# A helical minibinder against a putative pre-16S rRNA nuclease

The surface this binder covers has two parts. On one side, the target's helices present a run of glutamates beside a hydrophobic patch. On the other, a short strand and its neighbouring loop offer backbone groups for hydrogen bonding and some exposed leucines. Our target is a putative pre-16S rRNA nuclease from Lachnospiraceae.

Here is its sequence: MGLDYGSKTIGVAISDELGLTAQPFETIERSGENKLRRSLARISEIVKEKNIRKIVVGLPVNMSGENGERVALTLAFVEKLKSRVDVPIIMQDERLTTMEADEILDESGVKKKDRKQFIDQIAAGIILREYMEKENGQ

And here is the starting binder, 92 residues long: DPDIRNFKRLHKKAKKKLKKLEKAKTPKEIRKAIRAIERQLDKFLVALNAVKNKLDATGPGVYPELRVNFKFYSKEYEKIYQQLEKVLKKKQ

The predicted pose of the binder on its target:
């Protein structure tokens, strides 16, 4: 499973059983009180329902390689997630992922105003695909 | 309707990429074909999601033709992913 921990949403992507493809699956809204608990509960549900073996989380290092507040927030989220799931959690550098996600949105034929909310789900798919390519030597 | 024309375009491109995967023989050709169809399906998904939001923001009697096409192309998107997985299992 791939995760993109965004400011307003969490993007989720899932691989096939053989680890050959990654599909954008869900966008989890991060709104209201107890949003962390609800987000962790939803991720735990997906892990059980889809028999997930491994979680890959994007690490939002900026293009200069600087770690900002978003990296710290992502790592804090991962620490909480570790207590809710029994599967390994892997961090994946996402510096180039946002650029590819923007290109996909541009080429979808959808107006800019109507597509912005889908970037996290697409990015989660790219994160998972990049991890899978590394593991398979692709 | 421009949304329906866009669905037709994206669907056709995705099916074309699936056919290229079916013909791919070497591991390098197969990897390249997988990435091409996944990227194409991501574009299709963005268009489907954008239309879903448009339809959800309106009553069920608004955009009747688009609603029918959205249902059809949502099923086609899932079928192409199922076919993709089937082709990859066959190549192993």
């Amino acid at each position: 499973m791939g995760l993109d921990y965004g400011s307003k949403t969490i993007g989720v992507a899932i691989s096939d059983e053989l680890g050959l493809t990654a599909q954008p699956f869900e966008t989890i809204e991060r709104s209201g009180e107890n949003k962390l608990r609800r987000s962790l509960a939803r991720i735990s549900e997906i892990v059980k329902e889809k028999n997930i073996r491994k979680i890959v989380v994007g690490l939002p290092v900026n293009m200069s390689g600087e770690n900002g507040e978003r990296v710290a927030l992502t790592l804090a989220f991962v620490e909480k997630l570790k207590s809710r799931v029994d599967v390994p959690i892997i961090m994946q550098d996402e510096r180039l992922t946002t650029m590819e996600a923007d290109e996909i949105l541009d080429e979808s034929g959808v107006k800019k105003k109507d597509r912005k909310q889908f970037i996290d789900q697409i990015a989660a798919g790219i994160i998972l695909r990049e991890y899978m390519e590394k593991e398979n030597g692709q | 309707d421009p949304d329906i024309r866009n669905f037709k375009r994206l669907h056709k491109k995705a099916k074309k990429k699936l056919k290229k995967l079916e013909k791919a023989k070497t591991p390098k050709e197969i990897r390249k074909a997988i990435r091409a169809i996944e990227r194409q399906l991501d574009k299709f998904l963005v268009a489907l999601n954008a239309v879903k939001n448009k339809l959800d923001a309106t009553g069920p009697g608004v955009y009747p033709e688009l609603r029918v096409n959205f249902k059809f192309y949502s099923k086609e998107y899932e079928k192409i992913y199922q076919q993709l997985e089937k082709v990859l299992k066959k190549k192993q």

The binder's helix 2 supplies most of the interface, while helix 3 follows the target's strand and loop and helix 1 touches the edge. Each round mutates the running best, at first the starting design, and is compared with it. All structures and binding changes here are computed predictions, unconfirmed by measurement.

## Round 1: R39I and L45N

We begin with R39I and L45N in helix 2, and predicted affinity is lower. The arginine forms salt bridges with the target's E100, E103 and E107 and lies against its I104; isoleucine keeps only the nonpolar contact. At position 45, leucine rests on the target's P24, which asparagine hardly reaches. Either loss could matter.

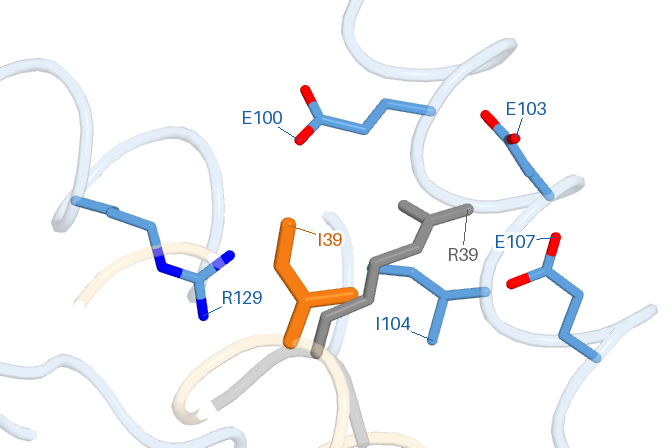
R39I beside target residues E100, E103, I104 and E107, with the old side chain gray, the new one orange and the target's residues blue. Only one of the repeated predictions is pictured each time, with dashes for its possible hydrogen bonds; a bond that most other predictions lack is treated as absent in the text.

## Round 2: R39I

Now take R39I alone: it too is predicted to bind worse. Isoleucine again meets the target's I104 and gives up the salt bridges. The binder's R35 picks up the target's E100, but that does not make up the difference. We can infer that this acidic patch favors a positive charge at position 39.

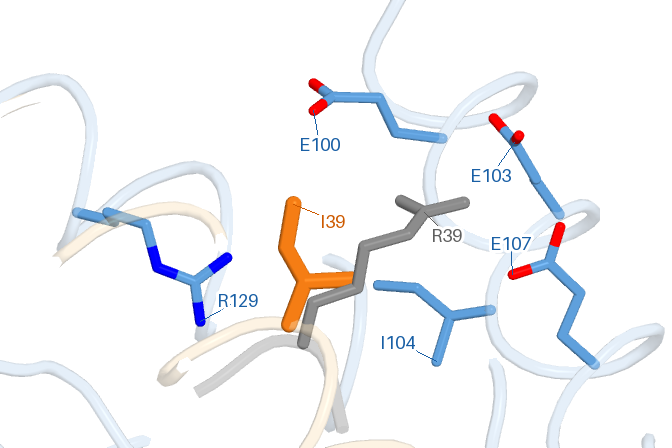
R39I with the target's E100, E103, I104 and E107.

## Round 3: R31S

R31S, early in helix 2, leaves predicted affinity about the same. Arginine leans on Q138, the target's terminal residue, and the short serine only grazes it. This peripheral contact seems dispensable.

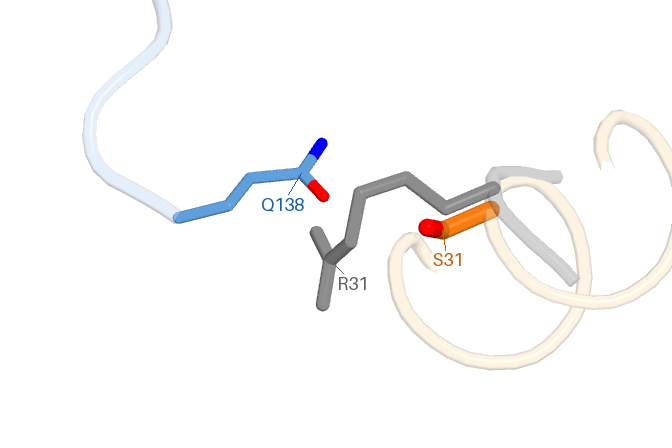
R31S near the target's Q138.

## Round 4: L88M

With L88M in helix 3, the design is about as likely to bind, by the model. Leucine and methionine both sit against the target's L20, so one hydrophobic side chain appears to stand in for another of similar size.

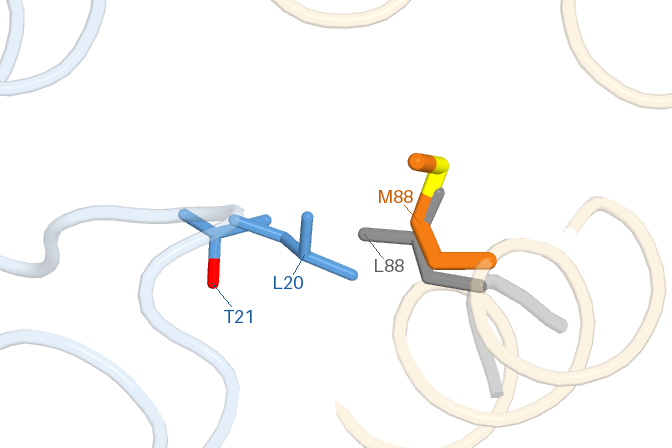
L88M beside the target's L20 and T21.

## Round 5: Y77H and K89M

Y77H and K89M, both in helix 3, come out roughly level by the score. Histidine loses the tyrosine's hydrogen bond to the target's Q23, while methionine settles against the target's L18, which lysine only brushed. The effects might cancel, or both might be small.

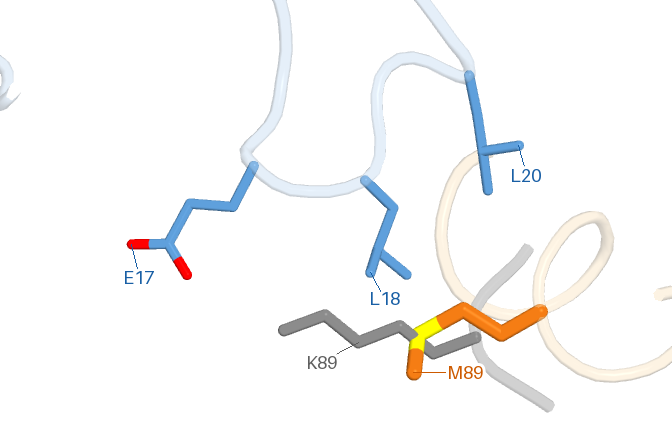
K89M with the target's E17, L18 and L20.

## Round 6: E38G

E38G removes a side chain from helix 2, and predicted binding is essentially unchanged. Glutamate lies against the target's T21, hydrogen-bonds to the backbone of its A22 and forms a salt bridge with its R129. Glycine does none of this.

New contacts appear farther along the helix, with the target's F118 and Q117, and may compensate. Notice that a residue can look very busy and still be replaceable.

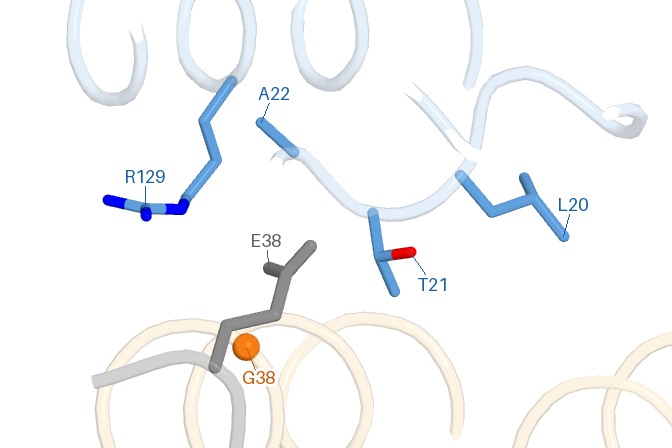
E38G among the target's T21, A22 and R129.

## Round 7: Y81H

Y81H, in helix 3, is predicted to bind about as well as the running best. The smaller ring stays against the target's Q23 but loses the hydrogen bond to the backbone of its A22. That bond does not appear essential.

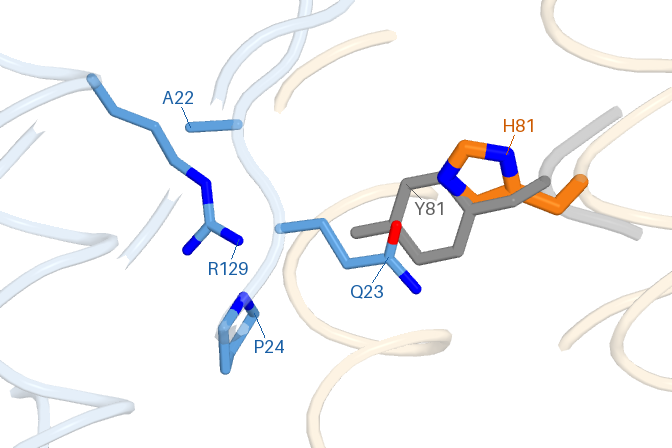
Y81H alongside the target's A22, Q23 and P24.

## Round 8: E78L

E78L, also in helix 3, is inferior by the score. Glutamate only skims the target's Q23, and leucine finds no lasting partner. Elsewhere, the binder's Q92 leaves the target's L20. These small changes do not really explain the result, although leaving a hydrophobic side chain without a partner may carry a cost.

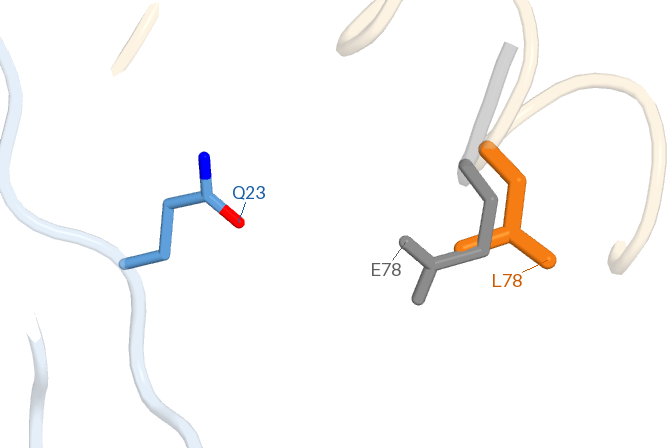
E78L near the target's Q23.

## Round 9: Q92L

At the binder's C-terminus, Q92L makes no appreciable difference to predicted affinity. Glutamine lies across the target's L18 and L20, whereas leucine makes only glancing contact with that L18. Chain ends are often mobile, which may be why the loss matters so little.

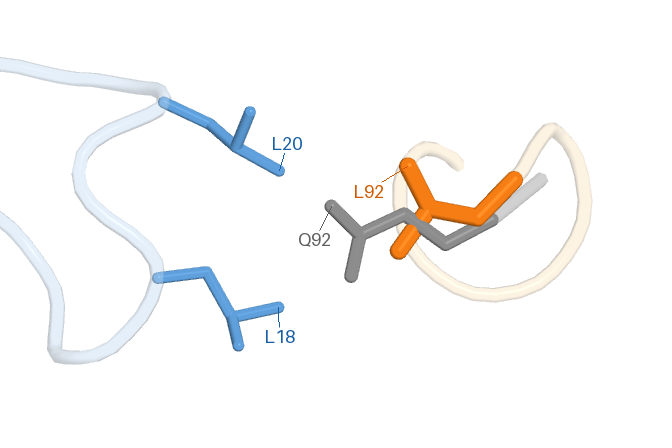
Q92L with the target's L18 and L20.

## Round 10: Y77H

Y77H by itself is on a par with the running best by the score. The hydrogen bond to the target's Q23 goes, and histidine holds no stable contact in its place. Looking back, this suggests that K89M had little to compensate for in round 5.

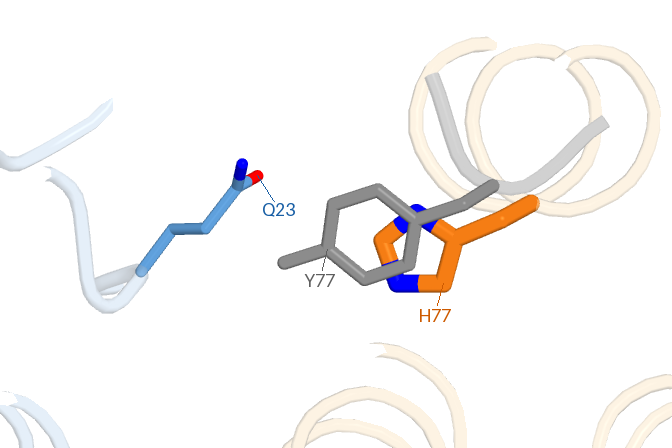
Y77H near the target's Q23.

## Round 11: I34E and A47R

I34E and A47R put charges into helix 2, and the design is less likely to bind, by the model. Isoleucine lightly touches the target's L20 and T21, and alanine its S108 and V110. Neither replacement engages the target consistently.

The whole binder shifts, and its N6 loses a hydrogen bond to the backbone of the target's S108. Perhaps charged groups fit poorly at these margins, but we cannot say which mutation is responsible.

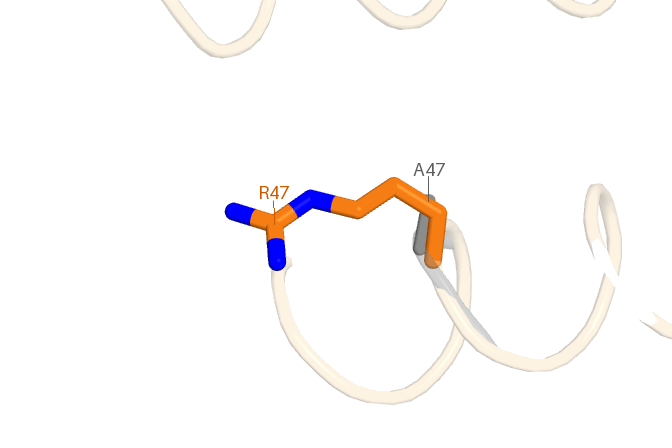
A47R, with the old binder laid onto the new pose and no target residue close enough to be drawn.

## Round 12: V46I

V46I adds a single carbon in helix 2, and predicted affinity drops. Valine nestles among the target's L105, S108, V110 and I122. Isoleucine keeps those neighbours and also reaches the target's I104, so the local contacts show no obvious penalty. One reading is that valine already fills this space and extra bulk strains the fit.

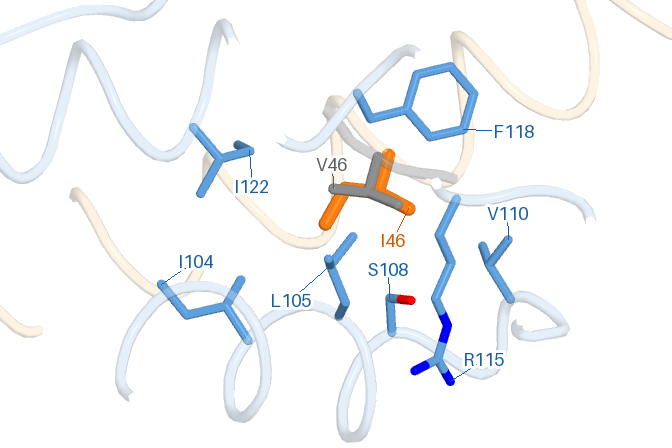
V46I surrounded by the target's I104, L105, S108, V110 and I122.

## Round 13: E38W and L88R

Combining E38W in helix 2 with L88R in helix 3 gives a design predicted to bind worse. Tryptophan still lies against the target's T21 and R129, but without the salt bridge or the hydrogen bond to the target's A22. Arginine keeps contact with the target's L20 and adds a hydrogen bond to its backbone.

Glycine at position 38 lost the same polar interactions harmlessly, so the tryptophan's bulk or the new charge at 88 seems a likelier cause. The starting design is still the running best.

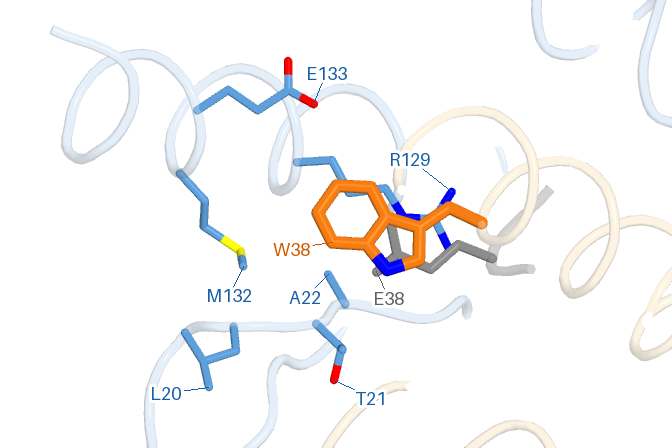
E38W with the target's T21, A22, R129, M132 and E133.

## Round 14: E38Q and E85I

With E38Q in helix 2 and E85I in helix 3, predicted affinity is higher. Glutamine gives up the salt bridge to the target's R129, yet stays against that arginine and the target's T21, and keeps the hydrogen bond to its A22 backbone.

At position 85, both old and new side chains touch the target's D16. Glutamate puts one negative charge beside another, so isoleucine plausibly relieves a repulsion while preserving the contact. We cannot divide the credit between the mutations, and both go forward in the new running best.

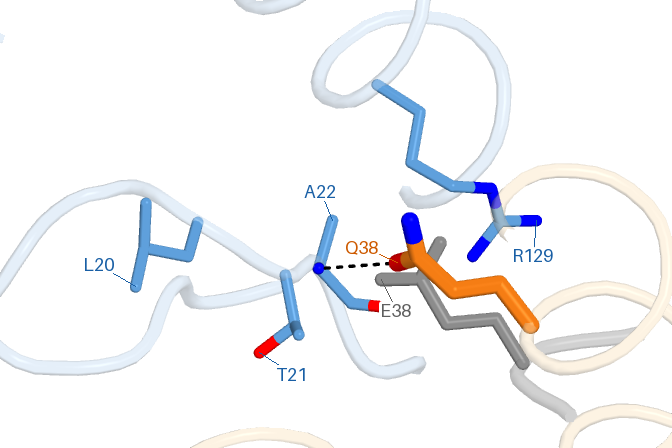
E38Q among the target's T21, A22 and R129.

## Round 15: L10A and D42I

L10A in helix 1 and D42I in helix 2 make binding less likely, by the model. Aspartate touches the target's P24 and forms a salt bridge with its R129. Isoleucine extends the nonpolar contact to the target's I104 and I122, but the bridge is gone, and the binder's R35 now sits near the target's R129, positive against positive.

Alanine at position 10 loses only faint contact with the target's E107 and S108. The charge change is therefore the more natural suspect, though it is not tested alone.

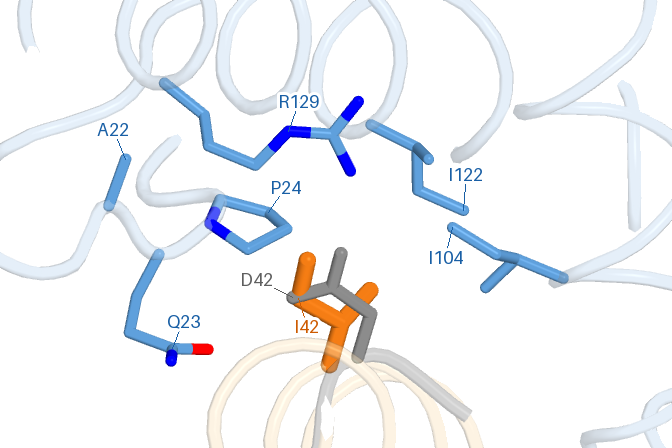
D42I beside the target's P24, I104, I122 and R129.

## Round 16: I85N

I85N, in helix 3, is predicted to bind far worse. Asparagine leaves the target's D16 and hydrogen-bonds to its Q23 instead. The changes spread: the binder's Y77 loses its own bond to that glutamine, its D42 leaves the target's P24, and its N53 releases the target's Q117.

New contacts with the target's L20 and Q121 do not offset this. A nonpolar side chain at position 85 seems to seat the binder better than a short polar one drawn to another partner.

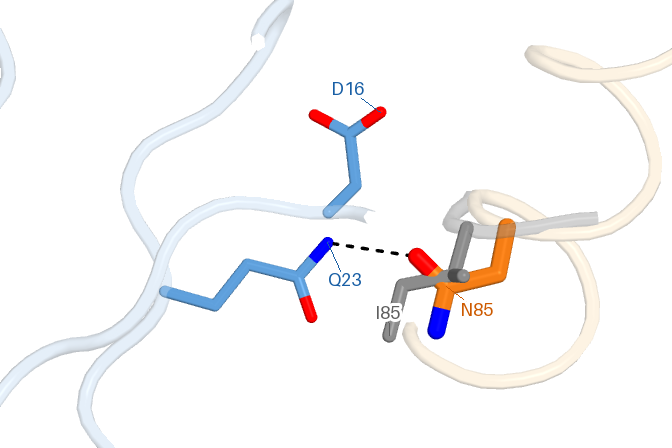
I85N with the target's D16 and Q23, the old binder laid onto the new pose.

## Round 17: A47G

For A47G in helix 2, predicted affinity holds about steady. Alanine and glycine alike sit at the fringe of the target's S108 and V110, so the methyl group apparently contributes little. The running best keeps its alanine.

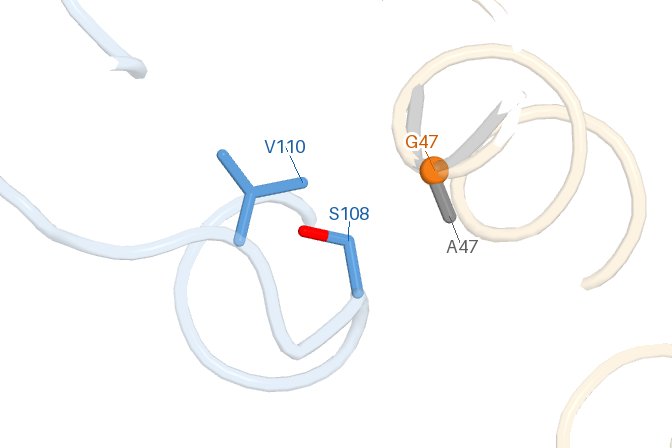
A47G near the target's S108 and V110.

## Round 18: K43A

K43A, in helix 2, is superior by the score. Lysine stretches over the target's I104, E107 and S108, forming a salt bridge with the glutamate. Alanine retains only the close contact with the target's E107 and S108.

Now look at helix 1. The binder's R9 and K13 gain salt bridges to the target's E107, and the binder's L10 closes against that glutamate too. Shortening the side chain probably makes room for these partners, outweighing the loss of the binder's R39 bridge to the same glutamate and of its L45 contact with the target's P24. K43A joins the running best.

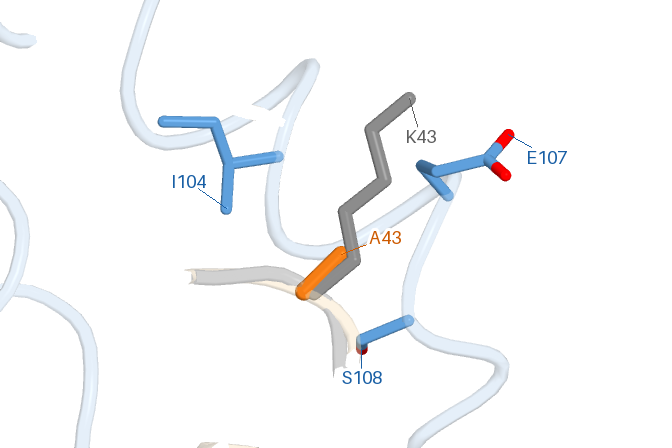
K43A beside the target's I104, E107 and S108.

## Round 19: Q38N and R39D

With Q38N and R39D, neighbours in helix 2, predicted affinity is far lower. In the running best, glutamine hydrogen-bonds to the target's A22 backbone, while arginine pairs with its E100 and rests on its I104. The variant cannot be placed reliably on the target, so we have no new contacts to inspect.

An aspartate facing the acidic patch should be repelled, which fits the result for R39I, but shortening residue 38 may contribute. Neither mutation is kept.

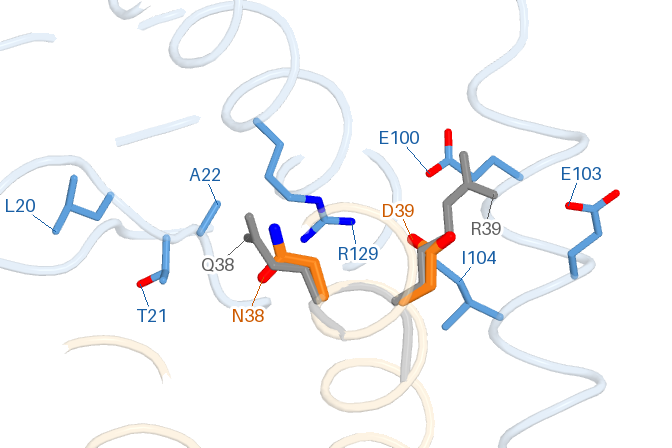
Q38N and R39D, with the variant laid onto the earlier design's pose, near the target's T21, A22, E100, E103, I104 and R129.

## The overall best: E38Q, K43A and E85I

The overall best is the design from round 18, carrying E38Q, K43A and E85I. It is predicted to bind far better than the start, and its interface is modelled with confidence.

Its sequence is: DPDIRNFKRLHKKAKKKLKKLEKAKTPKEIRKAIRAIQRQLDAFLVALNAVKNKLDATGPGVYPELRVNFKFYSKEYEKIYQQLIKVLKKKQ

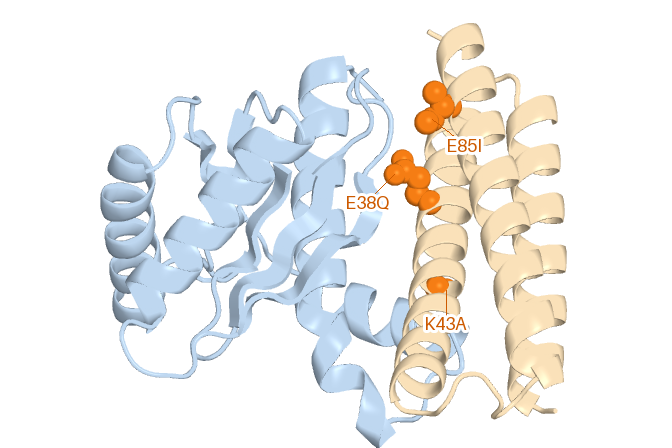
The whole final complex, with the target pale blue, the binder pale orange and the side chains that differ from the start as orange spheres.

## What this target wants from a binder

The predictions favor an interface carried by helix 2. At binder position 39 they favor arginine, facing the target's E100 and its acidic neighbours, and at 46 a compact valine in the hydrophobic patch. At 43 they prefer alanine to lysine, apparently because it lets helix 1 reach the target's E107. Aspartate at 42, paired with the target's R129, also looks worth keeping, though that evidence comes from a double mutation.

Along the target's strand and loop, the predictions favor glutamine at binder position 38 together with isoleucine at 85, a nonpolar neighbour for the target's D16. Binder positions 31, 77, 81 and 92 tolerate the substitutions tried, as 88 does methionine and 38 and 47 do glycine.

They argue against removing or reversing the positive charge at 39, enlarging 46, and placing asparagine at 85 or leucine at 78. More tentatively, since these changes came in pairs, they discourage a bulky ring at 38 and new charges at 34, 47 or 88. Throughout, an added contact is no guarantee of better predicted binding, so judge each side chain also by what it allows its neighbours to do.